# Nanobody substitutions at a helical face of a DUF1090 protein

The target is a DUF1090 domain-containing protein from Alteromonadales. Its site is a helical surface where hydrophobic side chains lie among acidic and basic ones.

Target sequence: MKVDYKLGLFILVCVSSNAFASASDCRDLKACERKFCEINYQLSIAKSNNNEFKVDGLTKALKYAKENCSIQGLRDDLLDKIDDKMADIEGYRQDLNEAESDNETDKIEKYQRKIKEKEEDISELEIELAELQ

Starting nanobody: EVQLVESGGGLVQPGGSLRLSCAASGFLLSVAWNSWVRQAPGKGLEWIGVIFMDGSTDYNPSLKSLVTISRDNSKNTLYLQMNSLRAEDTATYYCARNSMAGKPDDVGGITIWGQGTTVTVSS

Predicted starting complex, target first:
């Protein structure tokens, strides 16, 4: 009778501390440590799904990240994402200009909305970039 | 927090020159459109000009000969150079961030404003 309780308690303690880790547990970590935490979270999901290709890929990604992650590299990745959003806005500006020339009201509203969405995306990336300092 | 802070205003004599500064924080000037706007006492807002992401500028035609907008990305700072100032240039001068979804001269679409700096042109 006590053996099941002892084994159950020991198993529950180990399982509880590791089995319920989530992506939200990584939010309090910064920079490279958050990146490692997030890869480990995805790795735990891949293992629980018996997805051997993802397990192999994520294990290699974690090793690469631990060898190569730097605050400057993370900043460069964020700046690249901002550059991509700026390029999207430039394309939508061209489309907006054409729609205005053609008086196509539905297209005007569409491209204005797309530009505003990209402006919001950039603002979020700028917050992330500031947090790396 | 996103902020724009103007400085460099003050008293200047007619015919003089003045350079205003606008320090931005919480966003990169190089990924936005930014304008200078002024308001003379008892008057409405007057758009002065805009600087685009690539550093190119466009100006209110009535002010184009008097003003130059520039940007220093390393300091995240906008500048407004004003020359040959007259009494009618007395105003509060604001820097602002435009929405890129609007027209460059649309002050109604401006979402972020500085607190302003006052320029007085007087003998």
């Amino acid at each position: 009778m006590k053996v099941d309780y002892k084994l159950g308690l020991f198993i529950l303690v180990c399982v509880s501390s590791n089995a319920f880790a989530s992506a939200s547990d990584c939010r309090d970590l910064k920079a490279c440590e958050r990146k490692f935490c997030e890869i480990n979270y995805q790795l735990s999901i891949a293992k629980s799904n018996n997805n051997e290709f993802k397990v192999d890929g994520l294990t290699k990604a974690l090793k690469y990240a631990k060898e190569n992650c730097s605050i400057q590299g993370l900043r460069d990745d964020l700046l690249d994402k901002i550059d991509d959003k700026m390029a999207d806005i430039e394309g939508y500006r061209q489309d907006l200009n054409e729609a205005e020339s053609d008086n196509e009201t539905d297209k005007i509203e569409k491209y204005q909305r797309k530009i505003k969405e990209k402006e919001e995306d950039i603002s979020e990336l700028e917050i992330e970039l500031a947090e790396l300092q | 927090e996103v902020q724009l802070v103007e400085s460099g205003g003050g008293l200047v004599q007619p015919g003089g020159s003045l350079r205003l500064s606008c320090a931005a924080s919480g966003f990169l000037l190089s990924v936005a459109w930014n304008s200078w706007v002024r308001q003379a006492p008892g008057k409405g807002l007057e758009w002065i000009g805009v600087i685009f992401m690539d550093g190119s500028t466009d100006y209110n035609p009535s002010l184009k000969s008097l003003v130059t907008i520039s940007r220093d990305n390393s300091k995240n700072t906008l500048y407004l150079q004003m020359n040959s100032l007259r009494a009618e240039d007395t105003a509060t001068y604001y820097c602002a961030r435009n929405s890129m979804a609007g027209k460059p001269d649309d002050v109604g679409g401006i979402t972020i404003w500085g607190q302003g700096t006052t320029v007085t042109v007087s003998s």

Structures and binding outcomes alike come from computed models of the complex, not from measurement. Numbering is sequential along each chain. Each variant is built on and compared with the reference, the best design so far, and all substitutions lie in the binder's complementarity-determining regions (CDRs).

## CDR3 around target Glu119

With S99I+M100W in place, the binder is predicted to bind worse. In the reference, Ser99 hydrogen-bonds to target Glu119, while Met100 rests against target Ile89 and Glu119 and makes backbone hydrogen bonds to Arg93 and Glu119. The variant has no reliable pose, so the lost hydroxyl and added bulk are only possible causes.

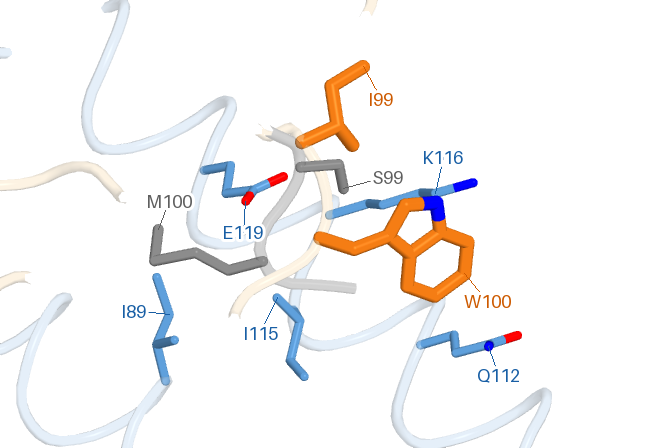
S99I+M100W overlaid on the reference pose near target Ile89 and Glu119, with old side chains gray, new ones orange and target residues blue. Each close-up shows one of several predicted models, with close polar atoms joined by dashes; some don't hold up in repeat predictions, and the text doesn't count them.

With M100W alone, the binder likely ranks below the reference. Its placement is again uncertain, suggesting that a rigid indole fits poorly where flexible methionine sits.

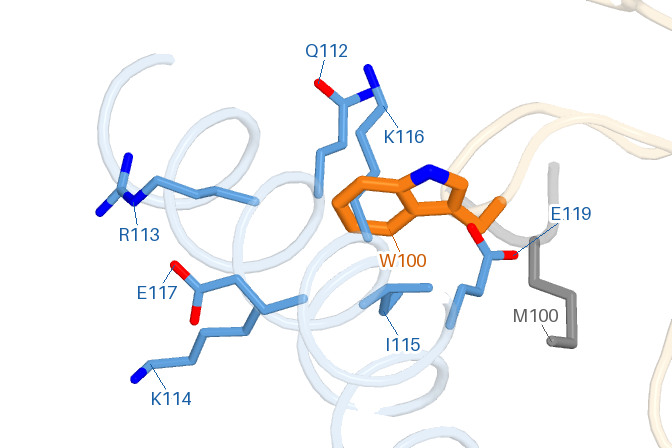
M100W overlaid on the reference pose near target Ile115, Lys116 and Glu119.

M100Y is predicted to disfavor binding. A second aromatic ring also yields no dependable complex, consistent with a space suited to a slender chain.

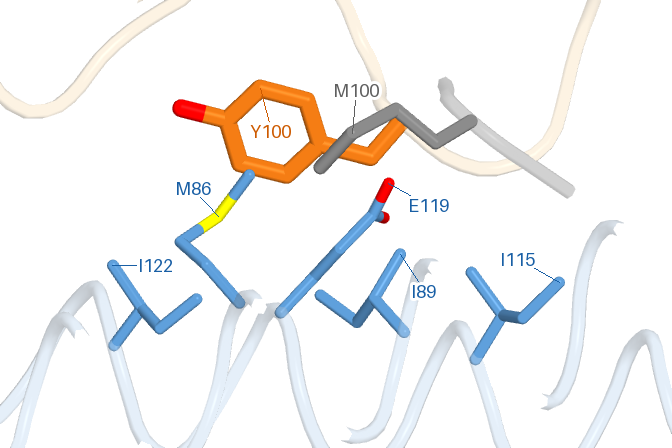
M100Y beside target Met86, Ile89 and Glu119.

R97Y seems to diminish predicted affinity. Binder Arg97 only grazes target Ser123 and the variant cannot be placed reliably, so the contacts do not explain the decline.

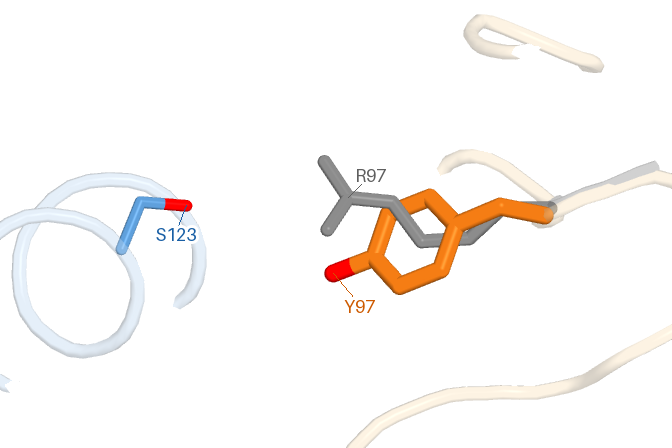
R97Y overlaid on the reference pose near target Ser123.

With M100I+A101S, the binder is expected to bind worse, and the starting design remains the reference. Binder Ala101 nestles against target Gln112, Ile115 and Lys116, with a backbone hydrogen bond to Gln112. The variant's pose is unresolved, and either branching at position 100 or polarity at 101 could be responsible.

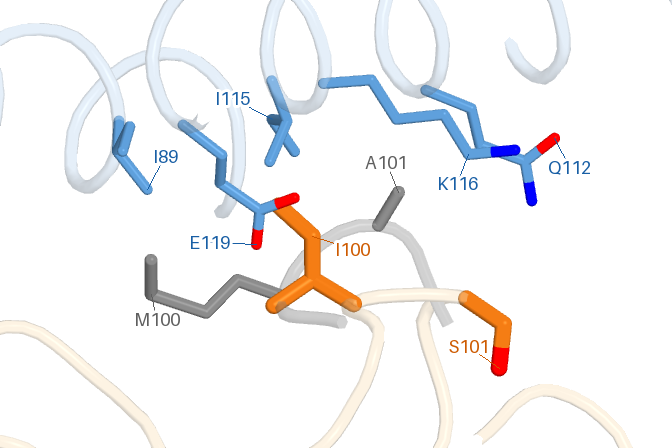
M100I+A101S overlaid on the reference pose near target Ile89, Gln112 and Ile115.

## CDR1 around target Asp83 and Met86

With S30R, the binder ranks far above the reference in the predictions. Ser30 only brushes target Met86, whereas Arg30 forms a salt bridge with target Asp83. Arginine's length and positive charge probably let it engage a carboxylate beyond serine's reach. This variant becomes the reference.

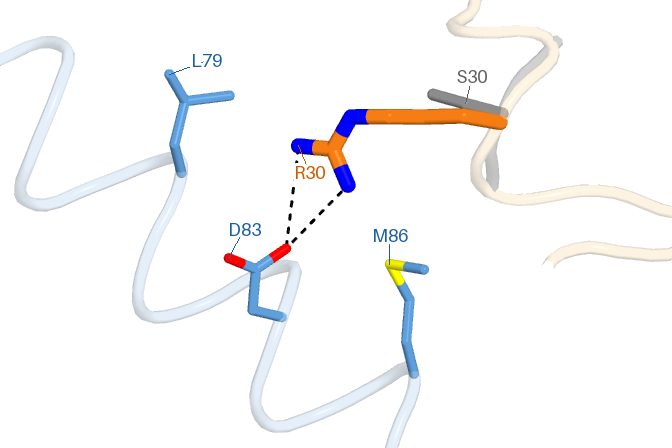
S30R beside target Leu79, Asp83 and Met86.

R30Q is predicted to disfavor binding strongly. The salt bridge gives way to a glancing contact with target Met86. Glutamine is fairly long and polar but neutral, which points to charge as the useful property.

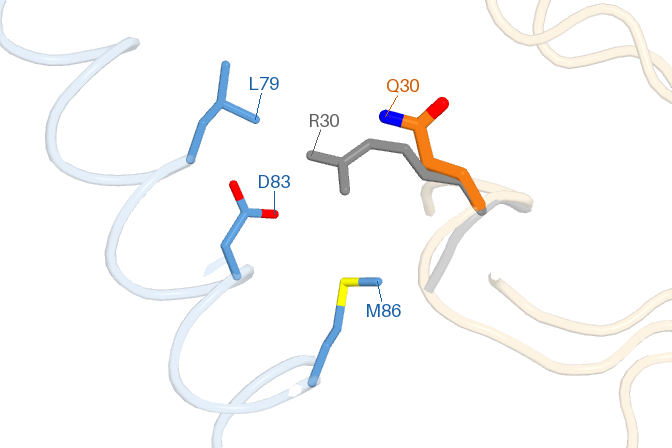
R30Q beside target Leu79, Asp83 and Met86.

G26N+W33L seems to lower modelled affinity. Binder position 26 stays peripheral, skimming target Glu126 and now Ala130. Trp33 lies against target Arg93, but Leu33 holds no lasting contact, and the backbone hydrogen bond from binder Gly102 to Arg93 also disappears. Losing an aromatic face beside arginine is a plausible cause, although neither substitution is tested alone.

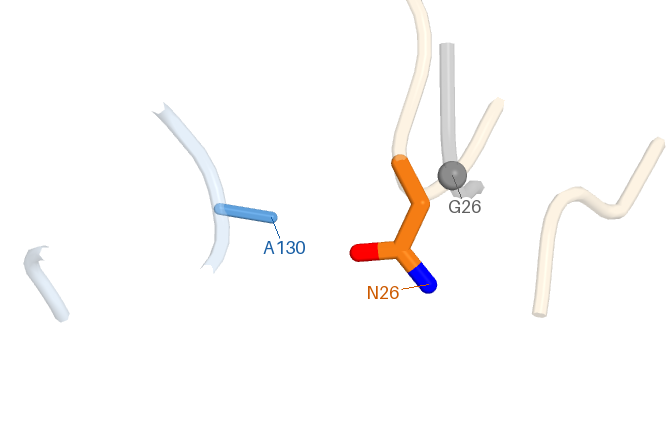
G26N beside target Ala130.

With V31I in place, predicted binding is weaker. Both side chains touch target Ile82 and Met86, but isoleucine trades target Ile122 for Glu126, and binder Met53 loses contact with target Glu90. The extra carbon may shift the packing on this hydrophobic patch.

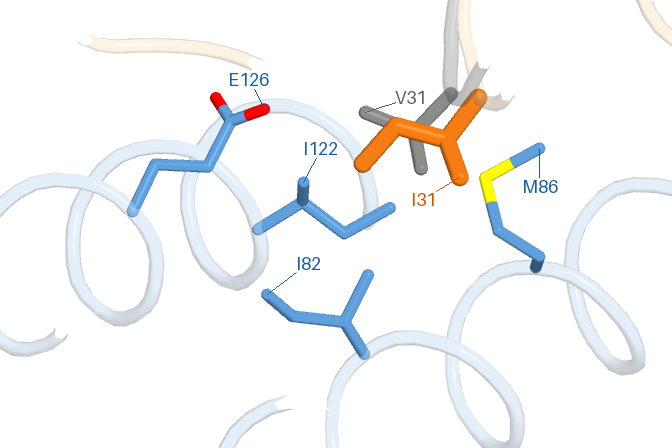
V31I among target Ile82, Met86, Ile122 and Glu126.

## Charged and polar contacts across CDR1 and CDR3

With A101W+K103N, the binder likely ranks far below the reference. No trustworthy pose emerges. Tryptophan may overfill the space occupied by binder Ala101, while asparagine lacks the charge behind the salt bridge from binder Lys103 to target Glu100. The two effects cannot be separated.

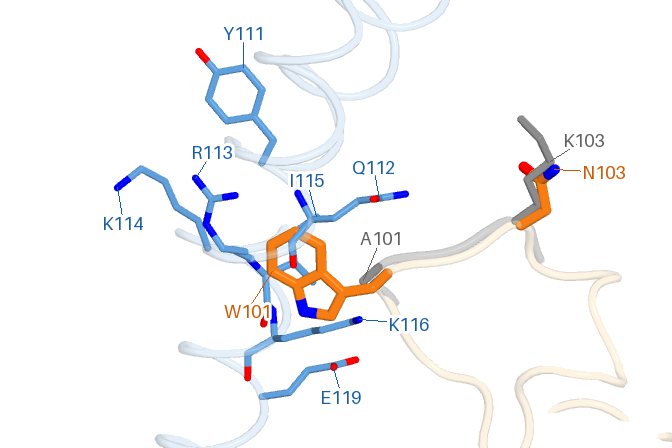
A101W+K103N overlaid on the reference pose near target Gln112, Ile115 and Lys116.

R30Y is expected to disfavor binding sharply, and it leaves the binder's placement uncertain. Like serine and glutamine, tyrosine cannot form the salt bridge with target Asp83, and bulk appears to be no substitute for charge.

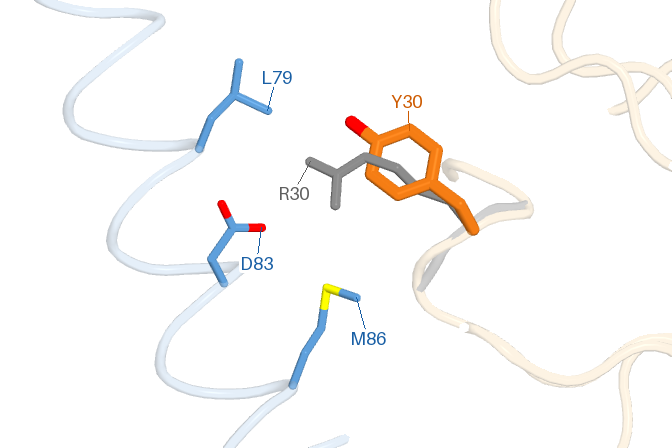
R30Y overlaid on the reference pose near target Leu79, Asp83 and Met86.

D105W seems to enhance predicted affinity and is carried forward with S30R. Neither Asp105 nor Trp105 contacts the target consistently, but binder Arg97 gains a salt bridge with target Glu126. The benefit may be indirect: removing a negative charge could free Arg97, reshape the loop or ease the approach to an acidic surface.

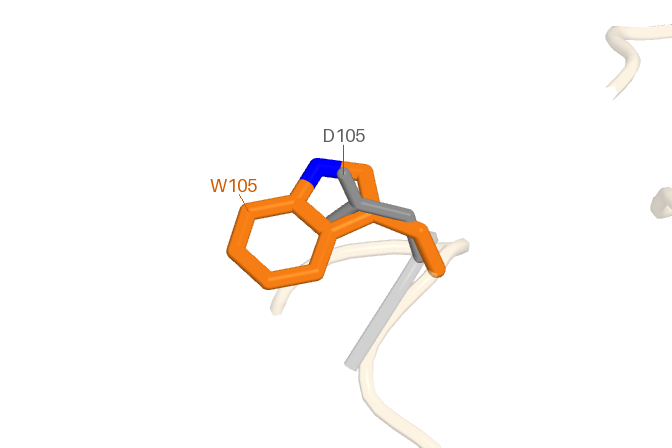
D105W, with no target residue close enough to be drawn.

With S99N+A101D in place, the binder is predicted to bind much worse. The modelled complex is unreliable. Aspartate would put a negative charge against target Ile115 and near Glu119, and asparagine may not reproduce the hydrogen bond of binder Ser99. Either could contribute.

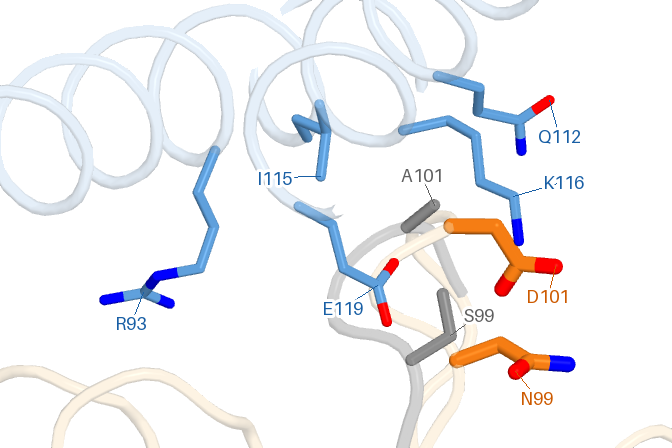
S99N+A101D near target Gln112, Ile115, Lys116 and Glu119.

With A101S alone, the binder likely falls below the reference. Serine still touches target Gln112 and Ile115 but loses alanine's contact with Lys116 and its backbone hydrogen bond to Gln112. Even one added hydroxyl seems to disturb this close fit.

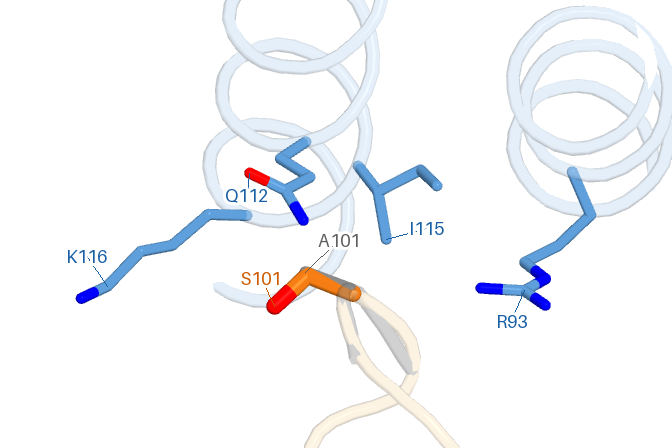
A101S beside target Gln112, Ile115 and Lys116.

V31S+G102Y is predicted to favor binding, and both substitutions are kept. Binder Ser31 gives up valine's contacts with target Ile82 and Ile122, retains Met86 and adds a hydrogen bond to Glu126. Binder Tyr102 exchanges glycine's backbone hydrogen bond to target Arg93 for packing against Gln112 and Lys116 and a hydrogen bond to Lys116. The salt bridge from binder Arg97 to target Glu126 is lost. The new contacts apparently outweigh these losses, but neither substitution can be credited alone.

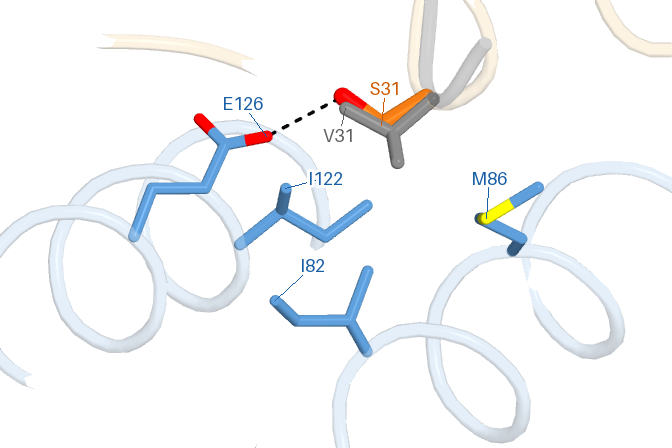
V31S among target Ile82, Met86, Ile122 and Glu126.

## The assembled interface

The best design carries S30R+V31S+G102Y+D105W. It ranks far above the starting nanobody, and its interface is predicted with confidence.

Final nanobody: EVQLVESGGGLVQPGGSLRLSCAASGFLLRSAWNSWVRQAPGKGLEWIGVIFMDGSTDYNPSLKSLVTISRDNSKNTLYLQMNSLRAEDTATYYCARNSMAYKPWDVGGITIWGQGTTVTVSS

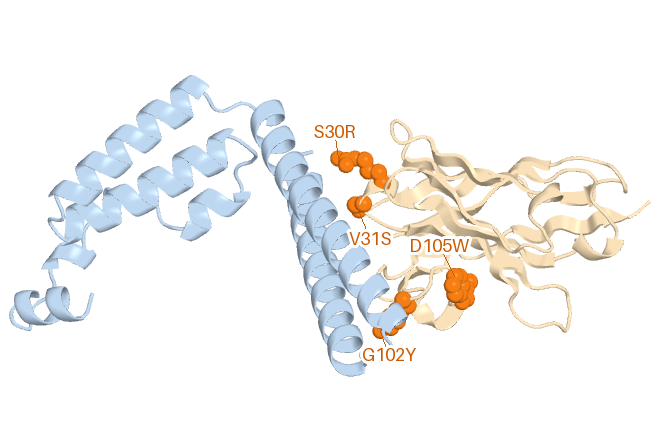
The final complex, with the target pale blue, the binder pale orange and the side chains that differ from the start as orange spheres.

In CDR1, the predictions favor a long, positive side chain at position 30 to pair with target Asp83. They also favor a design that keeps binder Trp33 against target Arg93 and the Leu28 backbone bonded to target Glu126, while Met53 of CDR2 covers target Met86, Ile89 and Glu90.

In CDR3, the preferred residues are flexible methionine at 100 and small, nonpolar alanine at 101. Ser99 and Lys103 supply polar contacts to target Glu119 and Glu100, respectively, though neither is varied alone. Tyr102 is favored in combination with a small hydrogen-bonding serine at 31, and tryptophan is preferred to aspartate at 105 without any steady contact of its own.

The predictions argue against neutral residues at binder position 30, isoleucine at 31, tyrosine at 97, aromatic rings at 100, and larger or more polar side chains at 101.